Substitutions in a nanobody against an archaeal nucleotidyltransferase domain-containing protein

Target, a nucleotidyltransferase domain-containing protein from Archaea: MGEEERIDAILIWGSYAKREESARSDVDICIVAPGVDPYLLYKRTLKVGGLDGRLDIKIFELLPLYLKMEVIRDHEIIYARDRLRLYEYFYFFRKLWADQKRRQRL

Starting nanobody, numbered sequentially along the chain: DVQLQESGGGLVQAGGSLRLSCAASGSFLNFLIVGWWRQAPGKEREFVARIDILGDIELADSVKGRFTISIDSAENTLALQMNRLKPEDTAVYYCFAIDSRVYWGQGTQVTVSS

Predicted structure:
């Protein structure tokens, strides 16, 4: 079985997910798709949300690690192909973050 | 606001074919995922087929080889072609679409008689 070239998850995150209503903002969306060319995915997402709202769409694999961690810490799942695999994937970045944070402080 | 409306359901003999259509108030190309669910009486909803924004298609194992999903961008409709229908395909079929929310229609009844 080769890698799947599919969207693995669609998440809401950021101020909306935290229920922080300090100012009116767009809904922050993060797409998780590790088997997909992120440039192709980004290009296709430019059409999304043309019906009635502003969507701030991020691609998880393109985020710097600190933003990946923001998504991991605080999100709501709209869609997940396999929640267990998604959280195993997140766990990898939690370990990477812990290693990076330690090295930067020392 | 997204409105989805299914059509094309009906009564068909086992072994027959049926084509379902879904119309939307916006372009189907503006969603991250679009597709079909079904629900038979007394059962949980069952995934049938989907297309993601990259054009990748997934079909439930129970319908692979018999059902085809497609988008007609000129007519802005999502279609489900159902061939070699079986009585166990009897259900209400729902069109769905996903962006920051999940949208679905009211459903269309498909009944397959033996």
């Amino acid at each position: 079985m080769g890698e799947e070239e599919r969207i693995d998850a669609i998440l809401i995150w950021g101020s909306y997910a935290k229920r922080e209503e300090s100012a009116r903002s767009d809904v922050d969306i993060c797409i998780v798709a590790p088997g997909v060319d992120p440039y192709l995915l980004y290009k296709r997402t430019l059409k999304v949300g043309g019906l009635d709202g502003r969507l701030d769409i991020k691609i998880f694999e393109l985020l710097p690690l600190y933003l990946k961690m923001e998504v991991i810490r605080d999100h709501e799942i709209i869609y997940a192909r396999d929640r267990l695999r998604l959280y195993e994937y997140f766990y990898f970045f939690r370990k990477l973050w812990a290693d990076q944070k330690r090295r930067q402080r020392l | 606001d997204v409105q989805l409306q299914e059509s094309g359901g009906g009564l068909v003999q086992a072994g027959g074919s049926l084509r379902l259509s879904c119309a939307a108030s916006g372009s189907f190309l503006n969603f991250l995922i679009v597709g079909w669910w079904r629900q038979a009486p007394g059962k949980e909803r069952e995934f049938v087929a989907r297309i993601d924004i990259l054009g990748d298609i997934e079909l439930a194992d129970s319908v692979k080889g018999r059902f085809t999903i497609s988008i007609d961008s000129a007519e802005n409709t999502l279609a489900l072609q159902m061939n070699r229908l079986k009585p166990e395909d009897t259900a209400v079929y729902y069109c769905f679409a996903i962006d920051s929310r999940v949208y679905w229609g009211q459903g269309t009844q498909v009944t397959v008689s033996s």

Nothing was measured in the laboratory: every structure and outcome below was a computational prediction.

Step 1. Tryptophan in place of Leu54, in the binder's CDR2, was evaluated, and the verdict was a large predicted loss. Leucine had rested against target Val36 and Leu41, whereas the variant could not be placed reliably. The indole may have been too bulky for this hydrophobic patch.

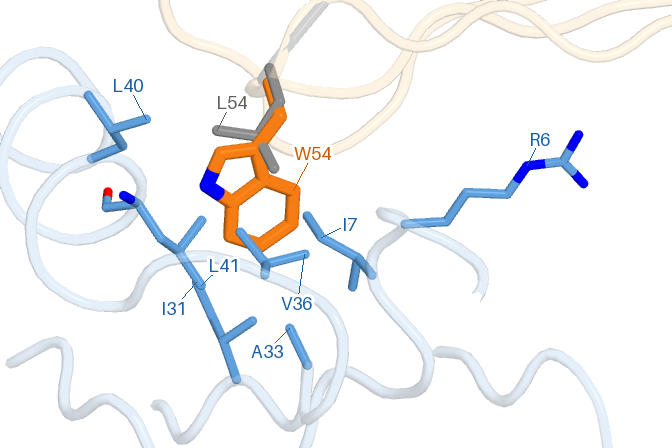
Tryptophan (orange) in place of Leu54 (gray), overlaid on the reference pose, with target Val36, Leu40 and Leu41 (blue). Dashes in these pictures mark polar contacts in a single prediction; the text follows the consensus of the predictions, so the two can differ.

Step 2. The variant with phenylalanine in place of Ile33, in CDR1, was predicted to associate less readily than the reference, still the starting design. Isoleucine had contacted Ile10 and Tyr79 on the target's strands. No dependable binding mode emerged with phenylalanine, possibly because its ring fitted poorly there.

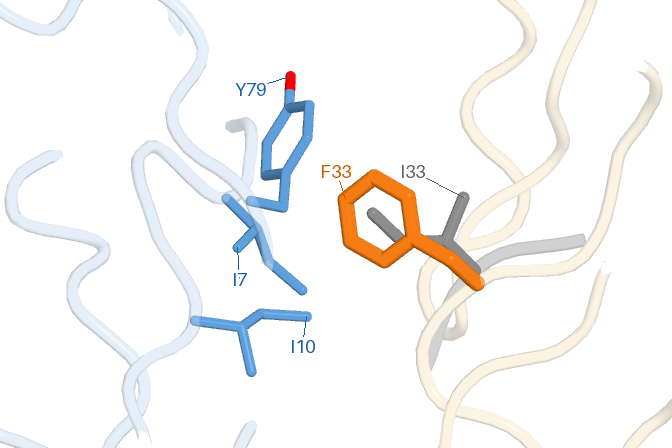
Phenylalanine in place of Ile33, with target Ile7, Ile10 and Tyr79.

Step 3. Once alanine in place of Asn30 (CDR1) and aspartate in place of Gly55 (CDR2) were introduced, the modelled interaction remained about the same. Asn30 had leaned on target Lys47, which alanine only grazed. Asp55 formed a salt bridge with target Arg44, where glycine had made no steady contact. The effects may have cancelled or both been small, and the pair was not kept.

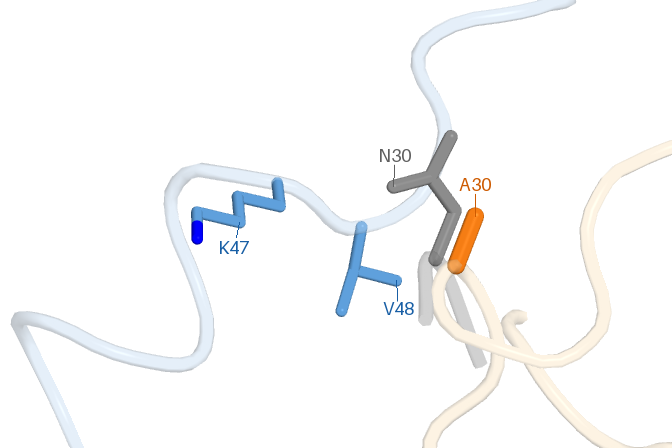
Alanine in place of Asn30, with target Lys47 and Val48.

Step 4. When introduced into the binder, phenylalanine in place of Leu54 impaired predicted binding. Leucine's contacts with target Val36 and Leu41 gave way to an uncertain pose, again suggesting that this patch accommodated aromatic rings poorly.

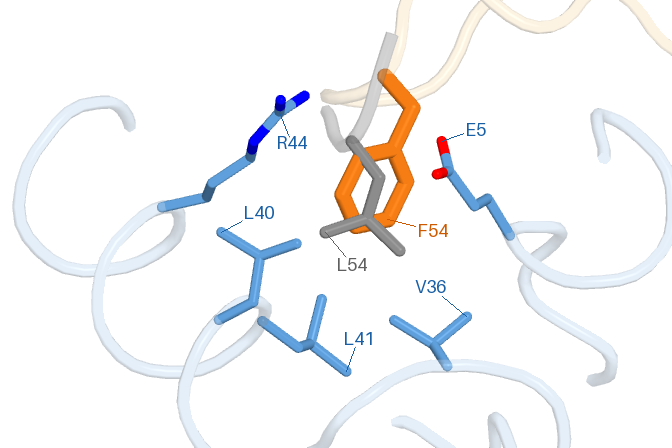
Phenylalanine in place of Leu54, with target Val36, Leu40 and Leu41.

Step 5. Tryptophan in place of Ile53 and isoleucine in place of Leu54, both in CDR2, were assessed together as a predicted loss. The original residues had lain against target Arg44, Val36 and Leu41, but the variant had no well-defined placement. Either the added bulk or the altered branching could have been responsible.

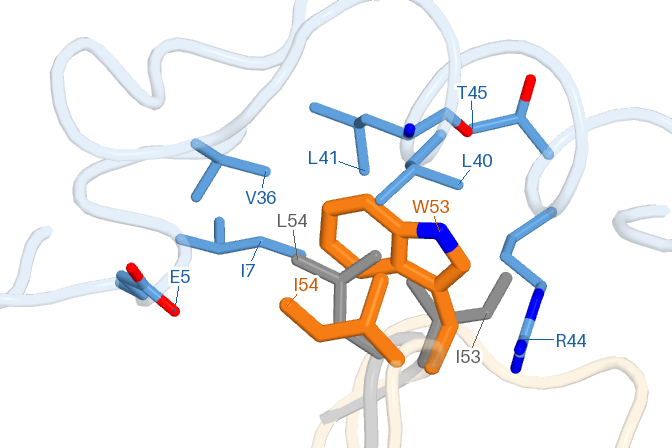
Tryptophan in place of Ile53 and isoleucine in place of Leu54, overlaid on the reference pose, with target Val36, Leu41 and Arg44.

Step 6. With aspartate in place of Gly55 and alanine in place of Ser100 (CDR3), the binder was expected to associate more readily than the reference. Asp55 again paired with target Arg44. Serine had touched target Ile29 and Leu55, while alanine touched only Ile29, and binder Ile98 gained contact with target Tyr79. Removing a hydroxyl from nonpolar surroundings may have helped, as may the salt bridge, but neither substitution was tested alone. This variant became the reference.

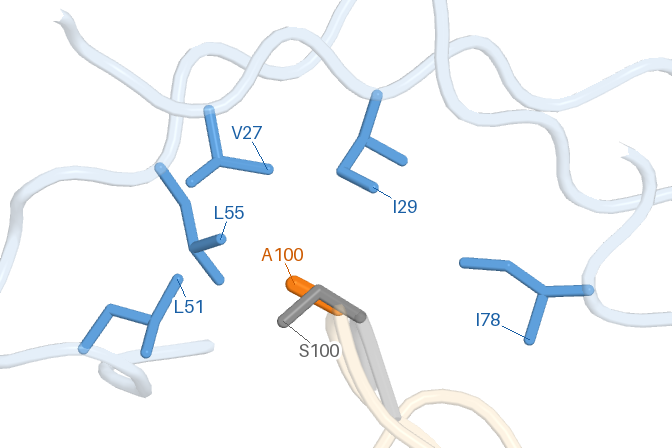
Alanine in place of Ser100, with target Val27, Ile29 and Leu55.

Step 7. Once methionine was introduced in place of Leu54, the computed interaction strengthened. Methionine preserved the contacts with target Val36 and Leu41 and also reached the helical residues Leu40 and Arg44. Its flexible chain plausibly followed this surface in a way that rigid rings could not. The substitution was carried forward.

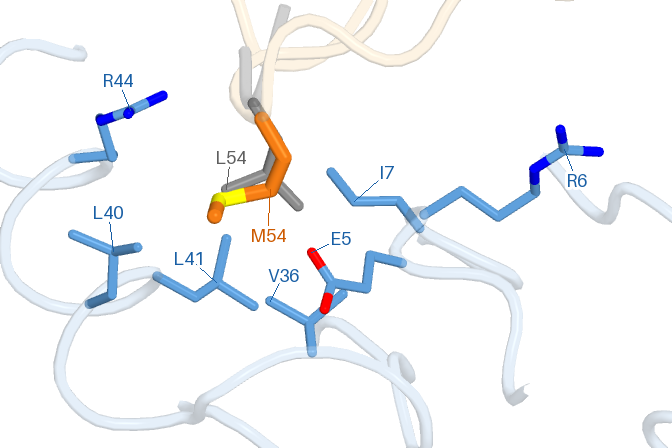
Methionine in place of Leu54, with target Val36, Leu40, Leu41 and Arg44.

Step 8. When introduced together, alanine in place of Asn30 and leucine in place of Asp99 (CDR3) improved predicted binding. Ala30 again only skimmed target Lys47. Leu99 met target Leu55 as aspartate had, but offered it a hydrocarbon instead of a charge. That better match was a plausible cause, although it was not isolated. Both substitutions entered the reference.

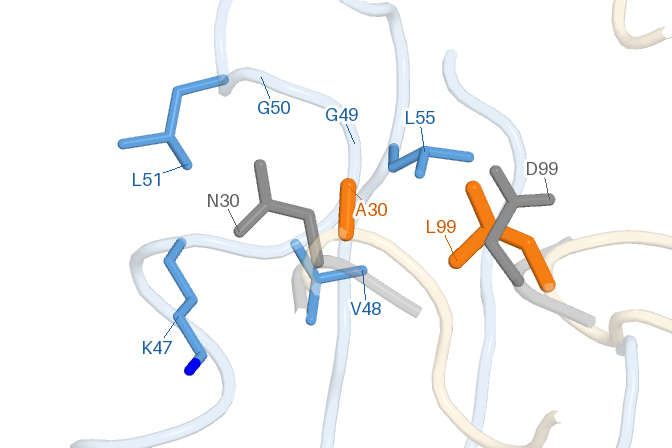
Leucine in place of Asp99 and alanine in place of Asn30, with target Lys47, Leu51 and Leu55.

Step 9. Leucine in place of Met54 and threonine in place of Val102 (CDR3) were evaluated, and the predicted effect was neutral. Leucine kept target Val36 and Leu41 but exchanged Leu40 and Arg44 for Arg6, while threonine, like valine, scarcely reached target Ile78. Binder Asp56 and Glu58 lost their salt bridges to target Arg6, and Asp56 gained one to target Arg81. Leucine thus appeared acceptable in this combination, but the reference was unchanged.

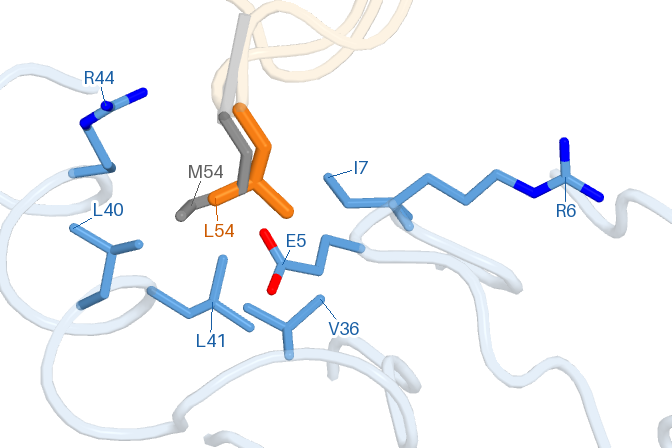
Leucine in place of Met54, with target Arg6, Val36 and Leu41.

Step 10. The variant with tyrosine in place of both Glu58 (CDR2) and Arg101 (CDR3) was predicted to associate far less readily than the reference. Glu58 had formed salt bridges with target Arg6 and Arg81, whereas Tyr58 merely brushed target Glu5. Binder position 101 stayed peripheral. Binder Arg50 gained a salt bridge to Glu5, but other contacts disappeared, including binder Asp52's hydrogen bond to the backbone of target Ile7. The lost polar interactions probably contributed.

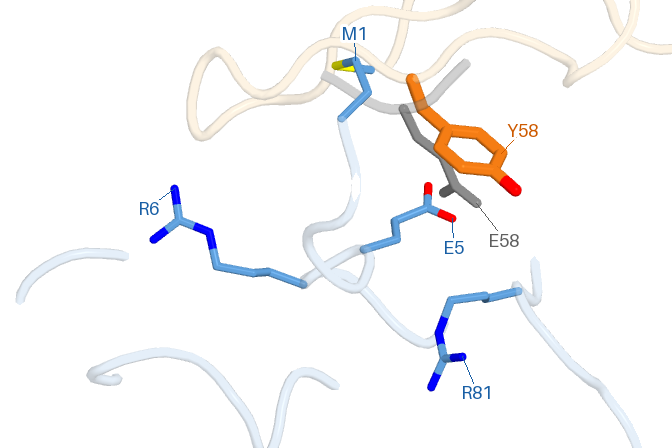
Tyrosine in place of Glu58, with target Glu5, Arg6 and Arg81.

Step 11. Once tyrosine stood in place of Asp56, in CDR2, the modelled interaction grew stronger. Aspartate had formed a salt bridge with target Arg6; tyrosine hydrogen-bonded to that loop residue and lay against both it and target Glu4. Binder Ile53 also gained contact with target Ile7. The broader packing apparently outweighed the loss of the Arg6 salt bridges from both Asp56 and Glu58. Tyr56 was retained.

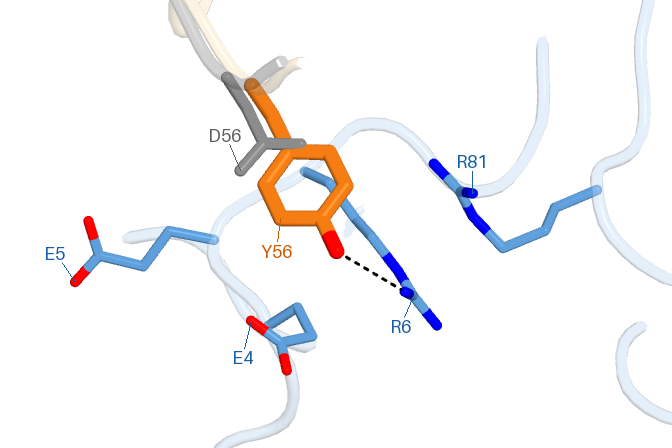
Tyrosine in place of Asp56, with target Glu4, Glu5 and Arg6.

Step 12. When introduced into CDR2, phenylalanine in place of Asp52 severely impaired predicted binding. The ring contacted target Arg6, Ile7 and Tyr79 but could not replace aspartate's hydrogen bond to the Ile7 backbone. Binder Arg50 also lost its hydrogen bond to Tyr79. These bonds seemed to matter more than the added packing or the restored salt bridge from binder Glu58 to Arg6.

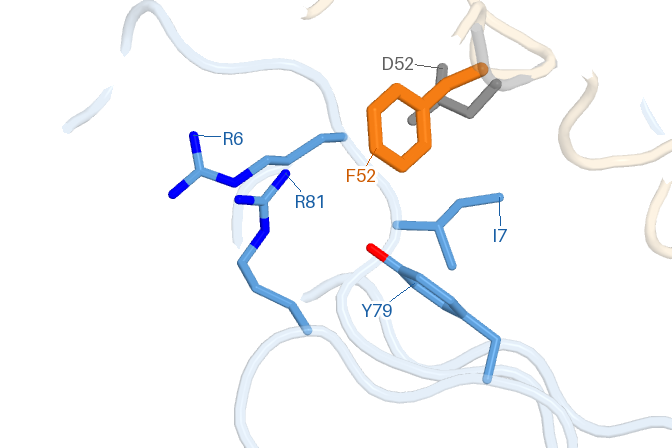
Phenylalanine in place of Asp52, with target Arg6, Ile7 and Tyr79.

Step 13. Leucine in place of Phe31 (CDR1) and tyrosine in place of Glu58 were assessed, and the verdict was a predicted loss. Binder position 31 hardly met target Val48 before or after. Tyr58 lay against target Arg6 but gave up the salt bridge to target Arg81, and binder Asp52 again lost its hydrogen bond. Both Tyr58 variants therefore pointed to a role for glutamate, although each carried a second substitution.

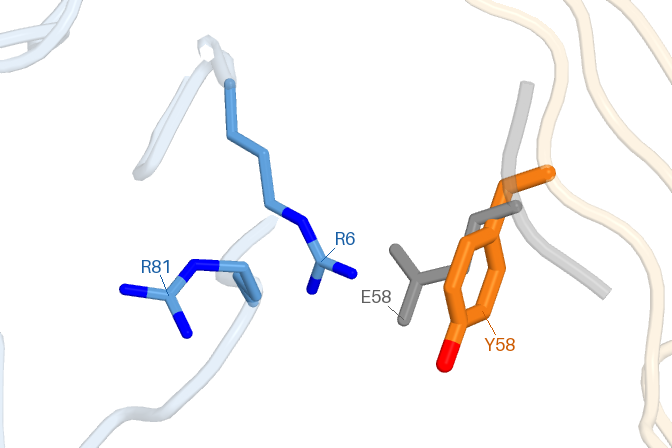
Tyrosine in place of Glu58, with target Arg6 and Arg81.

Step 14. With threonine in place of Asp52, the binder was expected to associate less readily than the reference. Threonine still touched target Ile7 but made no hydrogen bond to its backbone, and binder Ile53 lost contact with Ile7. Being small and polar was apparently not enough to stand in for the carboxylate.

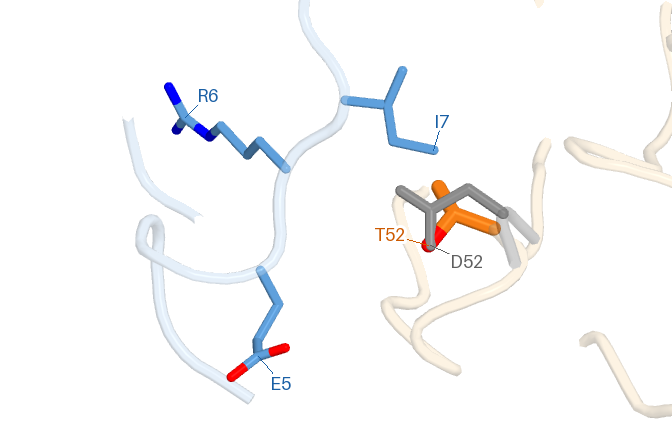
Threonine in place of Asp52, with target Glu5, Arg6 and Ile7.

Step 15. Once tyrosine was introduced in place of Ile53, the computed interaction weakened sharply. Tyrosine kept isoleucine's contacts with target Ile7 and Arg44 and added Ile31, Leu41, Thr45 and Val48, with hydrogen bonds to Thr45 and the Leu41 backbone. Only binder Tyr56's contact with target Glu4 was lost, so the contacts did not explain the result.

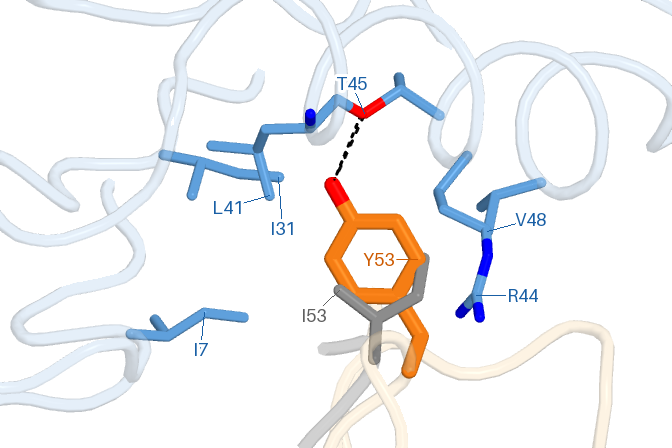
Tyrosine in place of Ile53, with target Ile7, Leu41, Arg44 and Thr45.

Step 16. When introduced in place of both Asp52 and Ile53, glutamate greatly impaired predicted binding. The original pair had engaged target Ile7 and Arg44, whereas the variant could not be positioned with confidence. A longer acid may have missed the backbone hydrogen bond, or a charge may have disrupted the packing that isoleucine supplied.

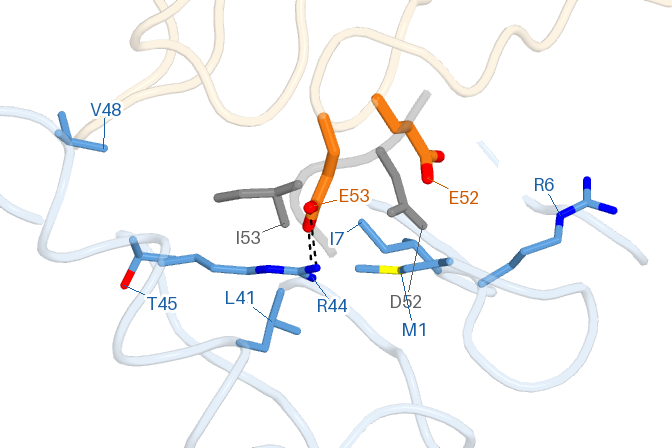
Glutamate in place of Asp52 and Ile53, with target Arg6, Ile7 and Arg44.

The best design was the reference established in step 11, which carried Ala30, Met54, Asp55, Tyr56, Leu99 and Ala100. It was predicted to bind far better than the starting nanobody, through a confidently modelled interface.

Final sequence: DVQLQESGGGLVQAGGSLRLSCAASGSFLAFLIVGWWRQAPGKEREFVARIDIMDYIELADSVKGRFTISIDSAENTLALQMNRLKPEDTAVYYCFAILARVYWGQGTQVTVSS

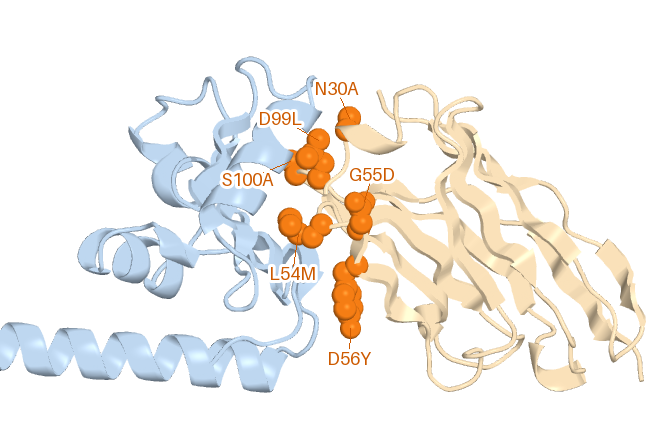
The final complex, with the target in pale blue, the binder in pale orange and the substituted side chains as orange spheres.

Overall, the predictions favored an interface led by CDR2. Its polar anchors were binder Asp52 on the backbone of target Ile7, Arg50 on target Tyr79, and the acids Asp55 and Glu58 opposite target Arg44 and Arg81. Its preferred packing residues were isoleucine at 53, methionine at 54 (with leucine tolerated) and tyrosine at 56, beside target Glu4 and Arg6. The other loops supplied aliphatic side chains: Leu32 and Ile33 against target Ile10, Ile31 and Tyr79, Ile98 against target Tyr79, and Leu99 against target Leu51 and Leu55. The predictions disfavored aromatic rings at binder positions 33, 53 and 54, every tested replacement of Asp52 and, less certainly, tyrosine in place of Glu58.